Interviewer: What is the target, and where does the binder sit on it?

Designer: It is a DNA methylase from Gammaproteobacteria. The site is mostly helical, with adjoining loops, and a 63-residue minibinder lies against it using two helices. The structures are computed, so every effect on binding is a prediction rather than a measurement.

Interviewer: The target sequence is: MSKTTSAADLGLTLAPGDEPALFGWFLASYLFGKRISQSIAAQAWTVLYRKYGRDTPRKLLNLSWQQLVNYLGEGHYRRYDESTATRLLEVCRHLQEDYGGSFLKLRDTSADRADFERRLQTLKGVGPKTCEIFMREAGPLLFPD

The starting binder is: QSSPFEEEINFALLIIRLALNDFAELKEEAEKLSEKEKEEELEDVKSALAFAMAMLDDAYNNQ

Co-folded model of the target and the binder:
């Protein structure tokens, strides 16, 4: 019933060449895709992306696990902070190692949109819901027709 | 093109809107929630409102 938060709501203007914006939207899709209140997810996103500037996989990887837990806690993301920190670092390592931290490279490596979605879901903790949220806005941009 | 001030206001408004949505959902679902769950949901709403107030304070204090 509640409204779906959009990339524009978060102040993001998505474009294929804007990897930080695409990562910002991925991070939001990850946080909003969990069973937690939307206001808490938005607080955590604001702390990570806007306050501390973690707008690339590499910048998230520059945080220790404990620092990331502390940032999530600053946004009151308390109930799943430790598991989310572990999974986000793993996701960022995967993105960095396999795709150079780039959604464009992930797209260019993928045979088609369905393959891109399958590859996204190989990332730790990225299920159908997170993928659906991400692709709602990024899909048309990365796979225009 | 938003200024830093306008962006902070927009984020505060977003947080407030989401807190009100969460609060409305709590009201609708209260009968299905335990007393502990209701307390936690209320604390989340209060936390979001406090976070938005801090953003507003930052917007004006940094002008």
């Amino acid at each position: 019933m509640s409204k779906t938060t959009s990339a524009a709501d978060l102040g993001l203007t998505l474009a294929p060449g804007d990897e930080p914006a695409l990562f910002g939207w991925f991070l939001a899709s990850y946080l909003f895709g969990k069973r937690i209140s939307q206001s808490i997810a938005a607080q955590a996103w604001t702390v990570l992306y806007r306050k501390y500037g973690r707008d690339t996989p590499r910048k998230l990887l520059n945080l220790s696990w404990q620092q990331l837990v502390n940032y999530l806690g600053e946004g009151h993301y308390r109930r799943y902070d430790e598991s989310t920190a572990t999974r986000l670092l793993e996701v960022c390592r995967h993105l960095q190692e396999d795709y150079g931290g780039s959604f464009l490279k992930l797209r260019d490596t993928s045979a088609d949109r369905a393959d891109f979605e399958r590859r996204l879901q190989t990332l730790k903790g990225v299920g159908p819901k997170t993928c659906e949220i991400f692709m709602r806005e990024a899909g048309p941009l990365l796979f225009p027709d | 093109q938003s200024s830093p001030f306008e962006e902070e206001i927009n984020f505060a408004l977003l947080i407030i809107r989401l807190a009100l949505n969460d609060f409305a959902e709590l009201k609708e679902e209260a009968e299905k929630l335990s007393e502990k769950e209701k307390e936690e949901e209320l604390e989340d709403v209060k936390s979001a409102l406090a976070f938005a107030m801090a953003m507003l304070d930052d917007a004006y204090n940094n002008q």

How do they fit together?

Designer: On the binder's first helix, Phe11, Leu14, Ile15 and Leu18 form a hydrophobic strip. Around it, Glu7 and Arg17 make salt bridges with target Arg50 and Asp9, respectively, and Asp22 hydrogen-bonds to target Ser39. On the second helix, Glu40 and Asp44 pair with target Arg79, Ser47 meets target His76, and Phe51 rests against a target helix.

Interviewer: Call the best design at any point the parent. What does the binder substitution Phe51→Leu do?

Designer: Predicted affinity decreases sharply. In the parent, this second-helix ring lies across target Gln43, Thr46 and Val47, whereas the mutant cannot be placed reliably on the target. Leucine is hydrophobic too, but probably lacks the breadth to cover that patch. Phe51 stays.

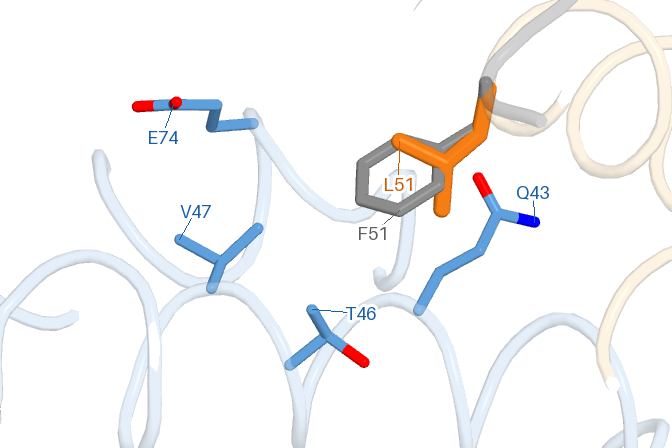
Binder Phe51→Leu, with the old side chain in gray, the new one in orange, and target Gln43, Thr46, Val47 and Glu74 in blue. Here and below, any dashes link polar atoms that lie close in one sampled model; the discussion ignores those that don't recur across predictions.

Interviewer: What about Leu18→Asn, on the first helix?

Designer: The modelled interaction gets much weaker. Leu18 nestles against target Gln38 and Ser39, and with asparagine the binder's position becomes uncertain. Even polar residues offer carbon surfaces for packing, and an amide is likely costlier to bury against them. The parent keeps leucine.

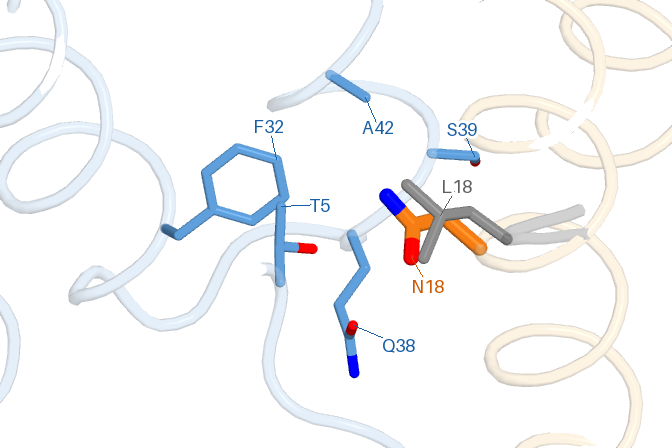
Binder Leu18→Asn near target Phe32, Gln38 and Ser39.

Interviewer: How does Ser47→Thr fare on the second helix?

Designer: It scores about level with the parent. Both side chains lean against target His76, so threonine's extra methyl group seems to fit without adding anything useful. Serine remains.

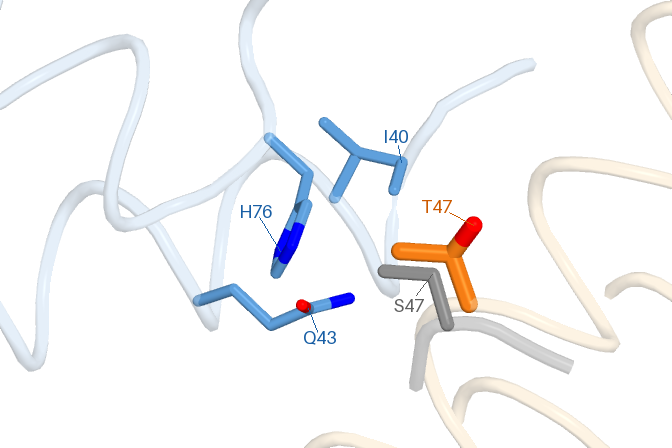
Binder Ser47→Thr with target Ile40, Gln43 and His76.

Interviewer: Suppose Glu7→Met and Ile15→Val come together on the first helix.

Designer: The pair is expected to reduce affinity and is dropped. Methionine cannot replace Glu7's salt bridge to target Arg50, and valine has one carbon fewer than isoleucine to set against target Ala42 and Gln43. Either loss could matter, but the mutant has no dependable docking geometry, and the two effects cannot be separated.

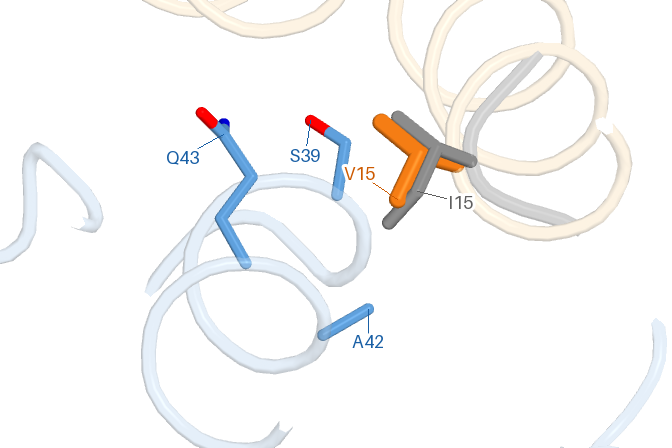
Binder Ile15→Val beside target Ser39, Ala42 and Gln43.

Interviewer: And Asp22→Leu, farther along that helix?

Designer: That mutant scores below the parent. Asp22 sits against target Ser37 and hydrogen-bonds to both the backbone and side chain of target Ser39. A leucine side chain cannot accept those bonds, which may be why no clear binding arrangement emerges. Aspartate is retained.

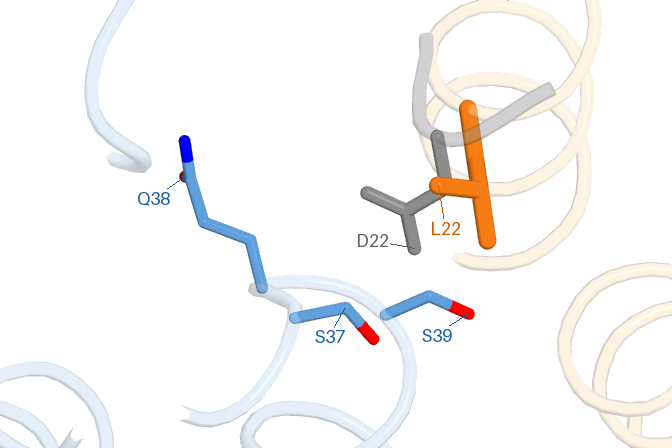
Binder Asp22→Leu next to target Ser37, Gln38 and Ser39.

Interviewer: What happens with Asp44→Leu on the second helix?

Designer: Predicted affinity decreases, so Asp44 stays. It contacts target Ile40 and forms a salt bridge with target Arg79. Leucine might suit the isoleucine, but it removes a negative charge beside an arginine-bearing loop. That explanation is an inference, since the mutant's placement is unresolved.

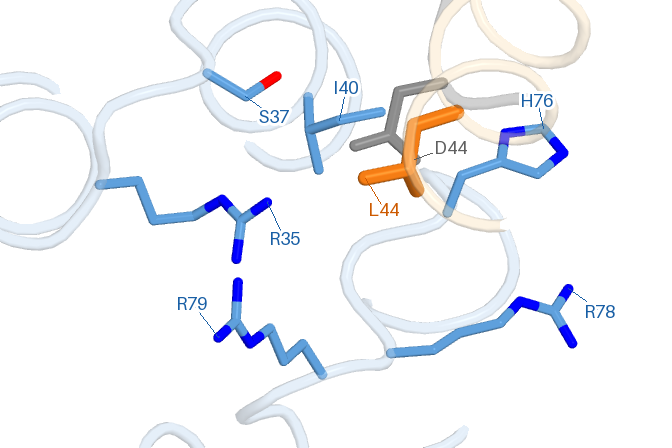
Binder Asp44→Leu among target Ser37, Ile40, Arg78 and Arg79.

Interviewer: Back on the first helix, what does Phe11→Leu do?

Designer: It is expected to enhance affinity, and this mutant becomes the parent. Phenylalanine touches target Leu10, Trp45 and Arg50; leucine keeps the first two and meets Thr46 in place of Arg50. A smaller, branched side chain may settle more comfortably into this hydrophobic patch. Elsewhere, binder Glu41 gains a salt bridge to target Arg79.

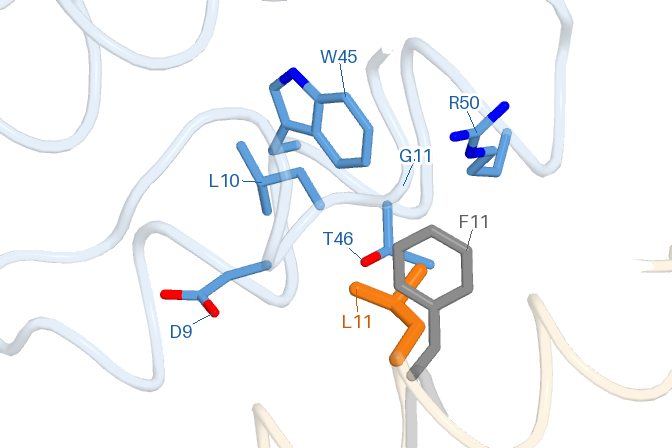
Binder Phe11→Leu with target Leu10, Trp45, Thr46 and Arg50.

Interviewer: How does that parent respond to Ala19→Leu with Ser47→Thr?

Designer: The modelled interaction becomes far weaker, and neither is kept. Ala19, on the first helix, only grazes target Ser39, while Ser47 now hydrogen-bonds to target Gln43 besides touching His76. The mutant yields no trustworthy arrangement. Crowding by leucine is plausible, since threonine alone makes little difference in the starting design, but serine's new hydrogen bond means threonine could also contribute here.

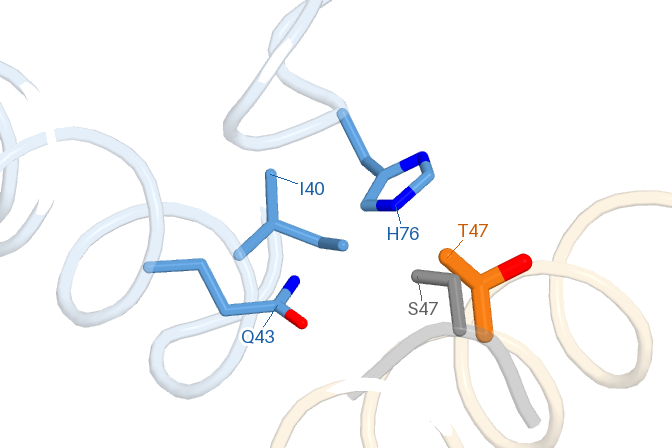
Binder Ser47→Thr near target Ile40, Gln43 and His76.

Interviewer: What about Leu18→Asp combined with Ala48→Leu?

Designer: It scores far below the parent, which stands. Leu18 contacts target Phe32, Gln38 and Ser39, and Ala48, on the second helix, lightly brushes target Ser39 and Gln43. The new contacts cannot be assigned with confidence. Burying a charge at position 18 is probably costly, consistent with the asparagine result, though extra bulk at 48 could hurt as well.

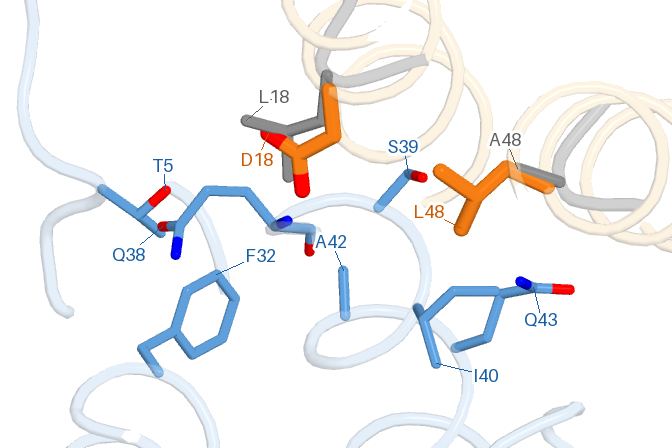
Binder Leu18→Asp and Ala48→Leu, laid onto the parent's pose, with target Phe32, Gln38, Ser39 and Gln43.

Interviewer: And Glu25→Met on the first helix?

Designer: Predicted affinity is essentially unchanged. Neither side chain makes lasting contact with the target, so methionine apparently has nothing to grip. Glutamate stays.

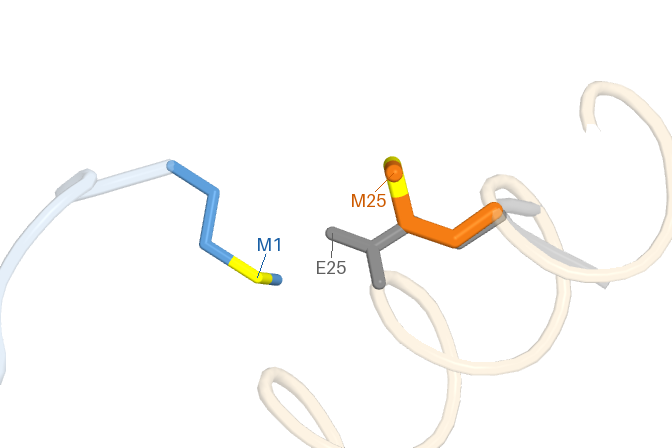
Binder Glu25→Met with target Met1.

Interviewer: Take Glu41→Trp and Ala48→Thr, both on the second helix.

Designer: Together they are expected to reduce affinity. Tryptophan gives up Glu41's salt bridge to target Arg79 and finds no stable partner. Thr48 replaces alanine's faint contacts with a hydrogen bond to target Gln43, and binder Phe51 reaches target His76. Those gains apparently fail to offset the lost charge, the added bulk, or both. Neither substitution goes forward.

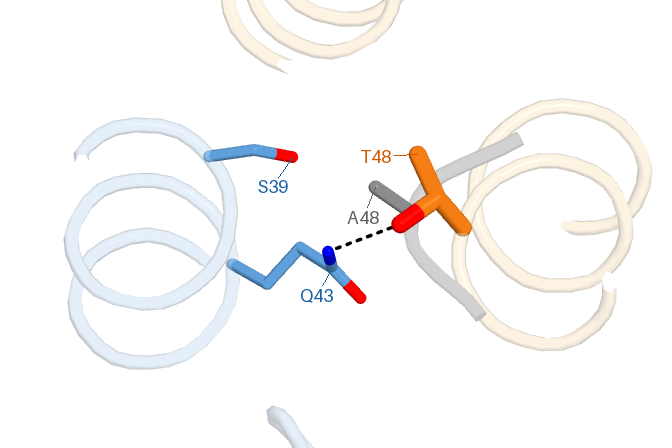
Binder Ala48→Thr beside target Ser39 and Gln43.

Interviewer: What does Asp44→Glu do?

Designer: The modelled interaction is about as strong as before. In this parent, Asp44 rests on target Ile40. The longer glutamate only skims target Ile40 and Ser37, while binder Asp22 gains a hydrogen bond to that serine. Given the leucine result, charge may matter more here than exact length. Aspartate is kept.

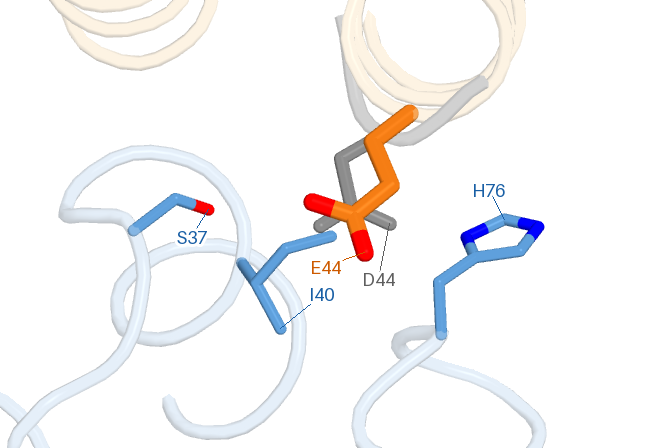
Binder Asp44→Glu with target Ser37, Ile40 and His76.

Interviewer: How about Ser47→Asp?

Designer: Predicted affinity increases. Aspartate loses serine's hydrogen bond to target Gln43, but stays against His76 and adds a salt bridge to Arg78. Binder Phe51 also picks up contact with target His76. The likely advantage is a charge that complements this basic loop, something neither serine nor threonine offers. This mutant is the new parent.

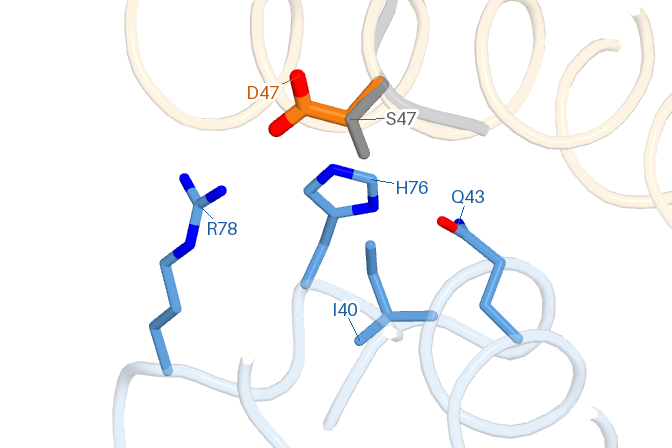
Binder Ser47→Asp near target Gln43, His76 and Arg78.

Interviewer: What comes of pairing Glu41→Gln with Ala48→Gly?

Designer: The mutant scores above the parent, and both substitutions carry forward. Position 41 has no persistent target contact in either design, and glycine, like alanine, just brushes target Ser39 and Gln43. Binder Ile15 gains contact with target Ala42. However, binder Leu18 loses target Phe32, Asp22 loses a hydrogen bond to target Ser39, and Glu40 loses its salt bridge to target Arg79. These contacts do not explain the gain, and neither substitution can be credited alone.

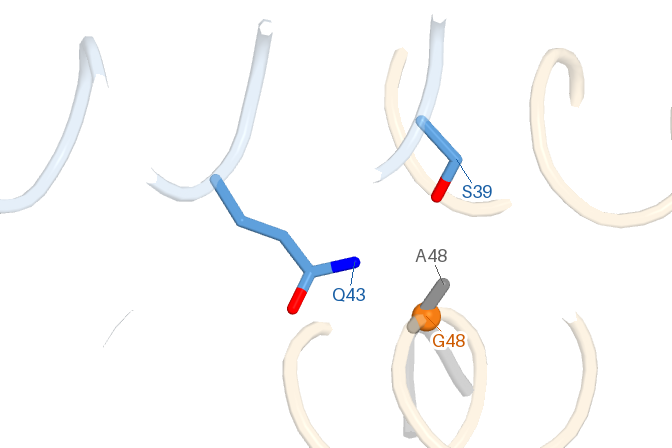
Binder Ala48→Gly next to target Ser39 and Gln43.

Interviewer: And Leu11→Tyr on the first helix?

Designer: A large decrease in affinity is predicted. Leucine here touches target Leu10 and Thr46. Tyrosine contacts target Leu10 and Arg50 and adds a hydrogen bond to the Leu10 backbone. Since phenylalanine also scores below leucine, an aromatic ring may fit this patch less well, and one hydrogen bond need not repay the cost of burying a hydroxyl. Leu11 stays.

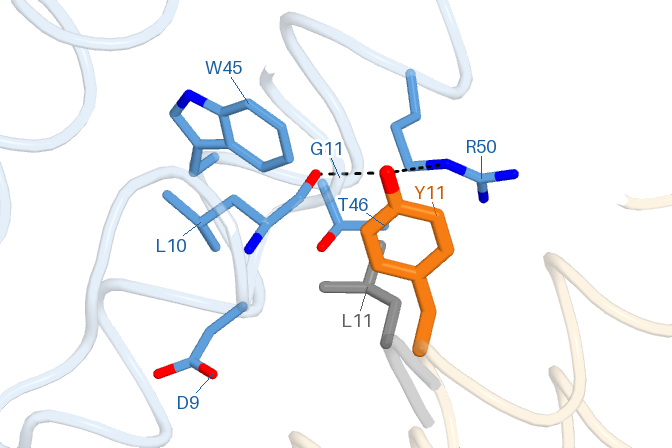
Binder Leu11→Tyr among target Leu10, Trp45, Thr46 and Arg50.

Interviewer: What does Leu13→Lys do on the same helix?

Designer: The modelled interaction gets stronger, so lysine joins the parent. Neither residue consistently touches the target, leaving no direct contact to explain it. Lysine may simply suit an outward-facing helical position better than a hydrophobic leucine does.

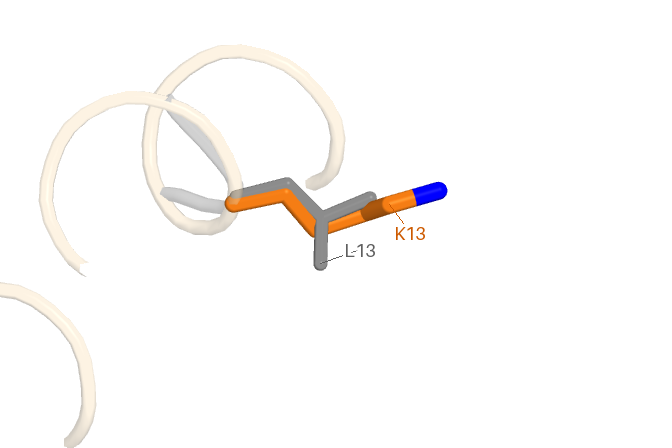
Binder Leu13→Lys, with no target residue close enough to be drawn.

Interviewer: How does Glu43→Asp fare on the second helix?

Designer: Predicted affinity stays about the same. Binder Glu43 has only a glancing contact with target Arg78, and the shorter aspartate makes no regular contact at all, suggesting that it contributes little. The parent keeps glutamate.

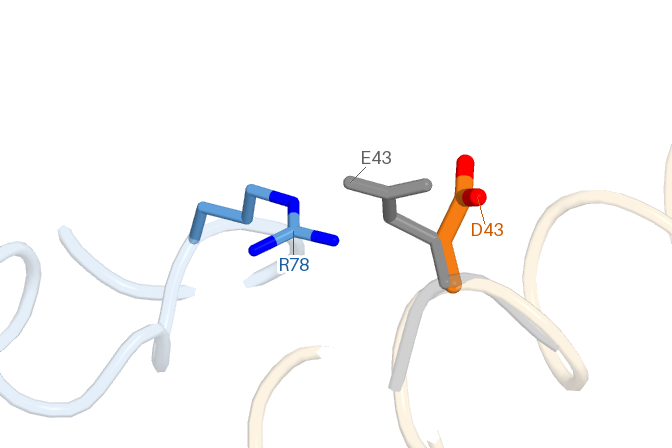
Binder Glu43→Asp with target Arg78.

Interviewer: Which design is best overall?

Designer: The one carrying Phe11→Leu, Leu13→Lys, Glu41→Gln, Ser47→Asp and Ala48→Gly. It scores far above the starting design, and its interface is predicted with confidence.

Its sequence is: QSSPFEEEINLAKLIIRLALNDFAELKEEAEKLSEKEKEEQLEDVKDGLAFAMAMLDDAYNNQ

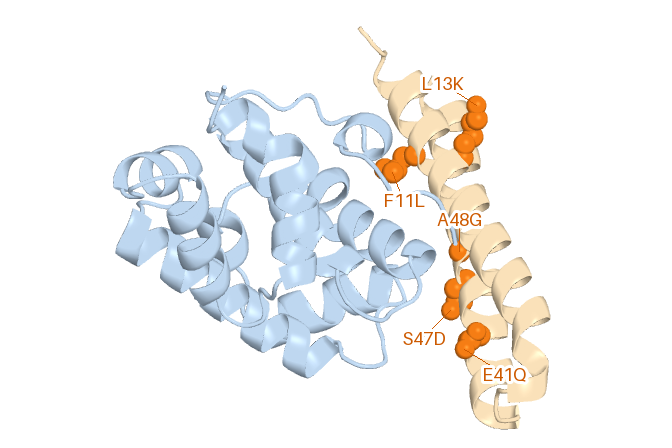
The whole final complex, with the target in pale blue, the binder in pale orange, and side chains that differ from the start as orange spheres.

Interviewer: So what does this target want from a binder?

Designer: The predictions favor a hydrophobic center with acidic residues alongside. On the first helix, Leu11 meets target Leu10 and Arg50 in the final model, Leu14 meets target Asp9, Ile15 meets target Ala42 and Gln43, and Leu18 meets target Phe32, Gln38 and Ser39. On the second, Phe51 covers target Gln43, Thr46, Val47 and His76, with binder Met55 also against Thr46. Shape appears to matter: leucine is preferred to a ring at 11, but a ring to leucine at 51.

They also favor a hydrogen-bond acceptor at binder position 22, near target Ser37 and Ser39, and acids at 44 and 47, facing target Arg79 and Arg78. Away from the interface, lysine is preferred to leucine at 13.

The models argue against asparagine or, probably, aspartate at 18, and against replacing the acids at 22 and 44 with leucine. Keeping 19 and 48 small also looks prudent, though that advice rests only on paired substitutions.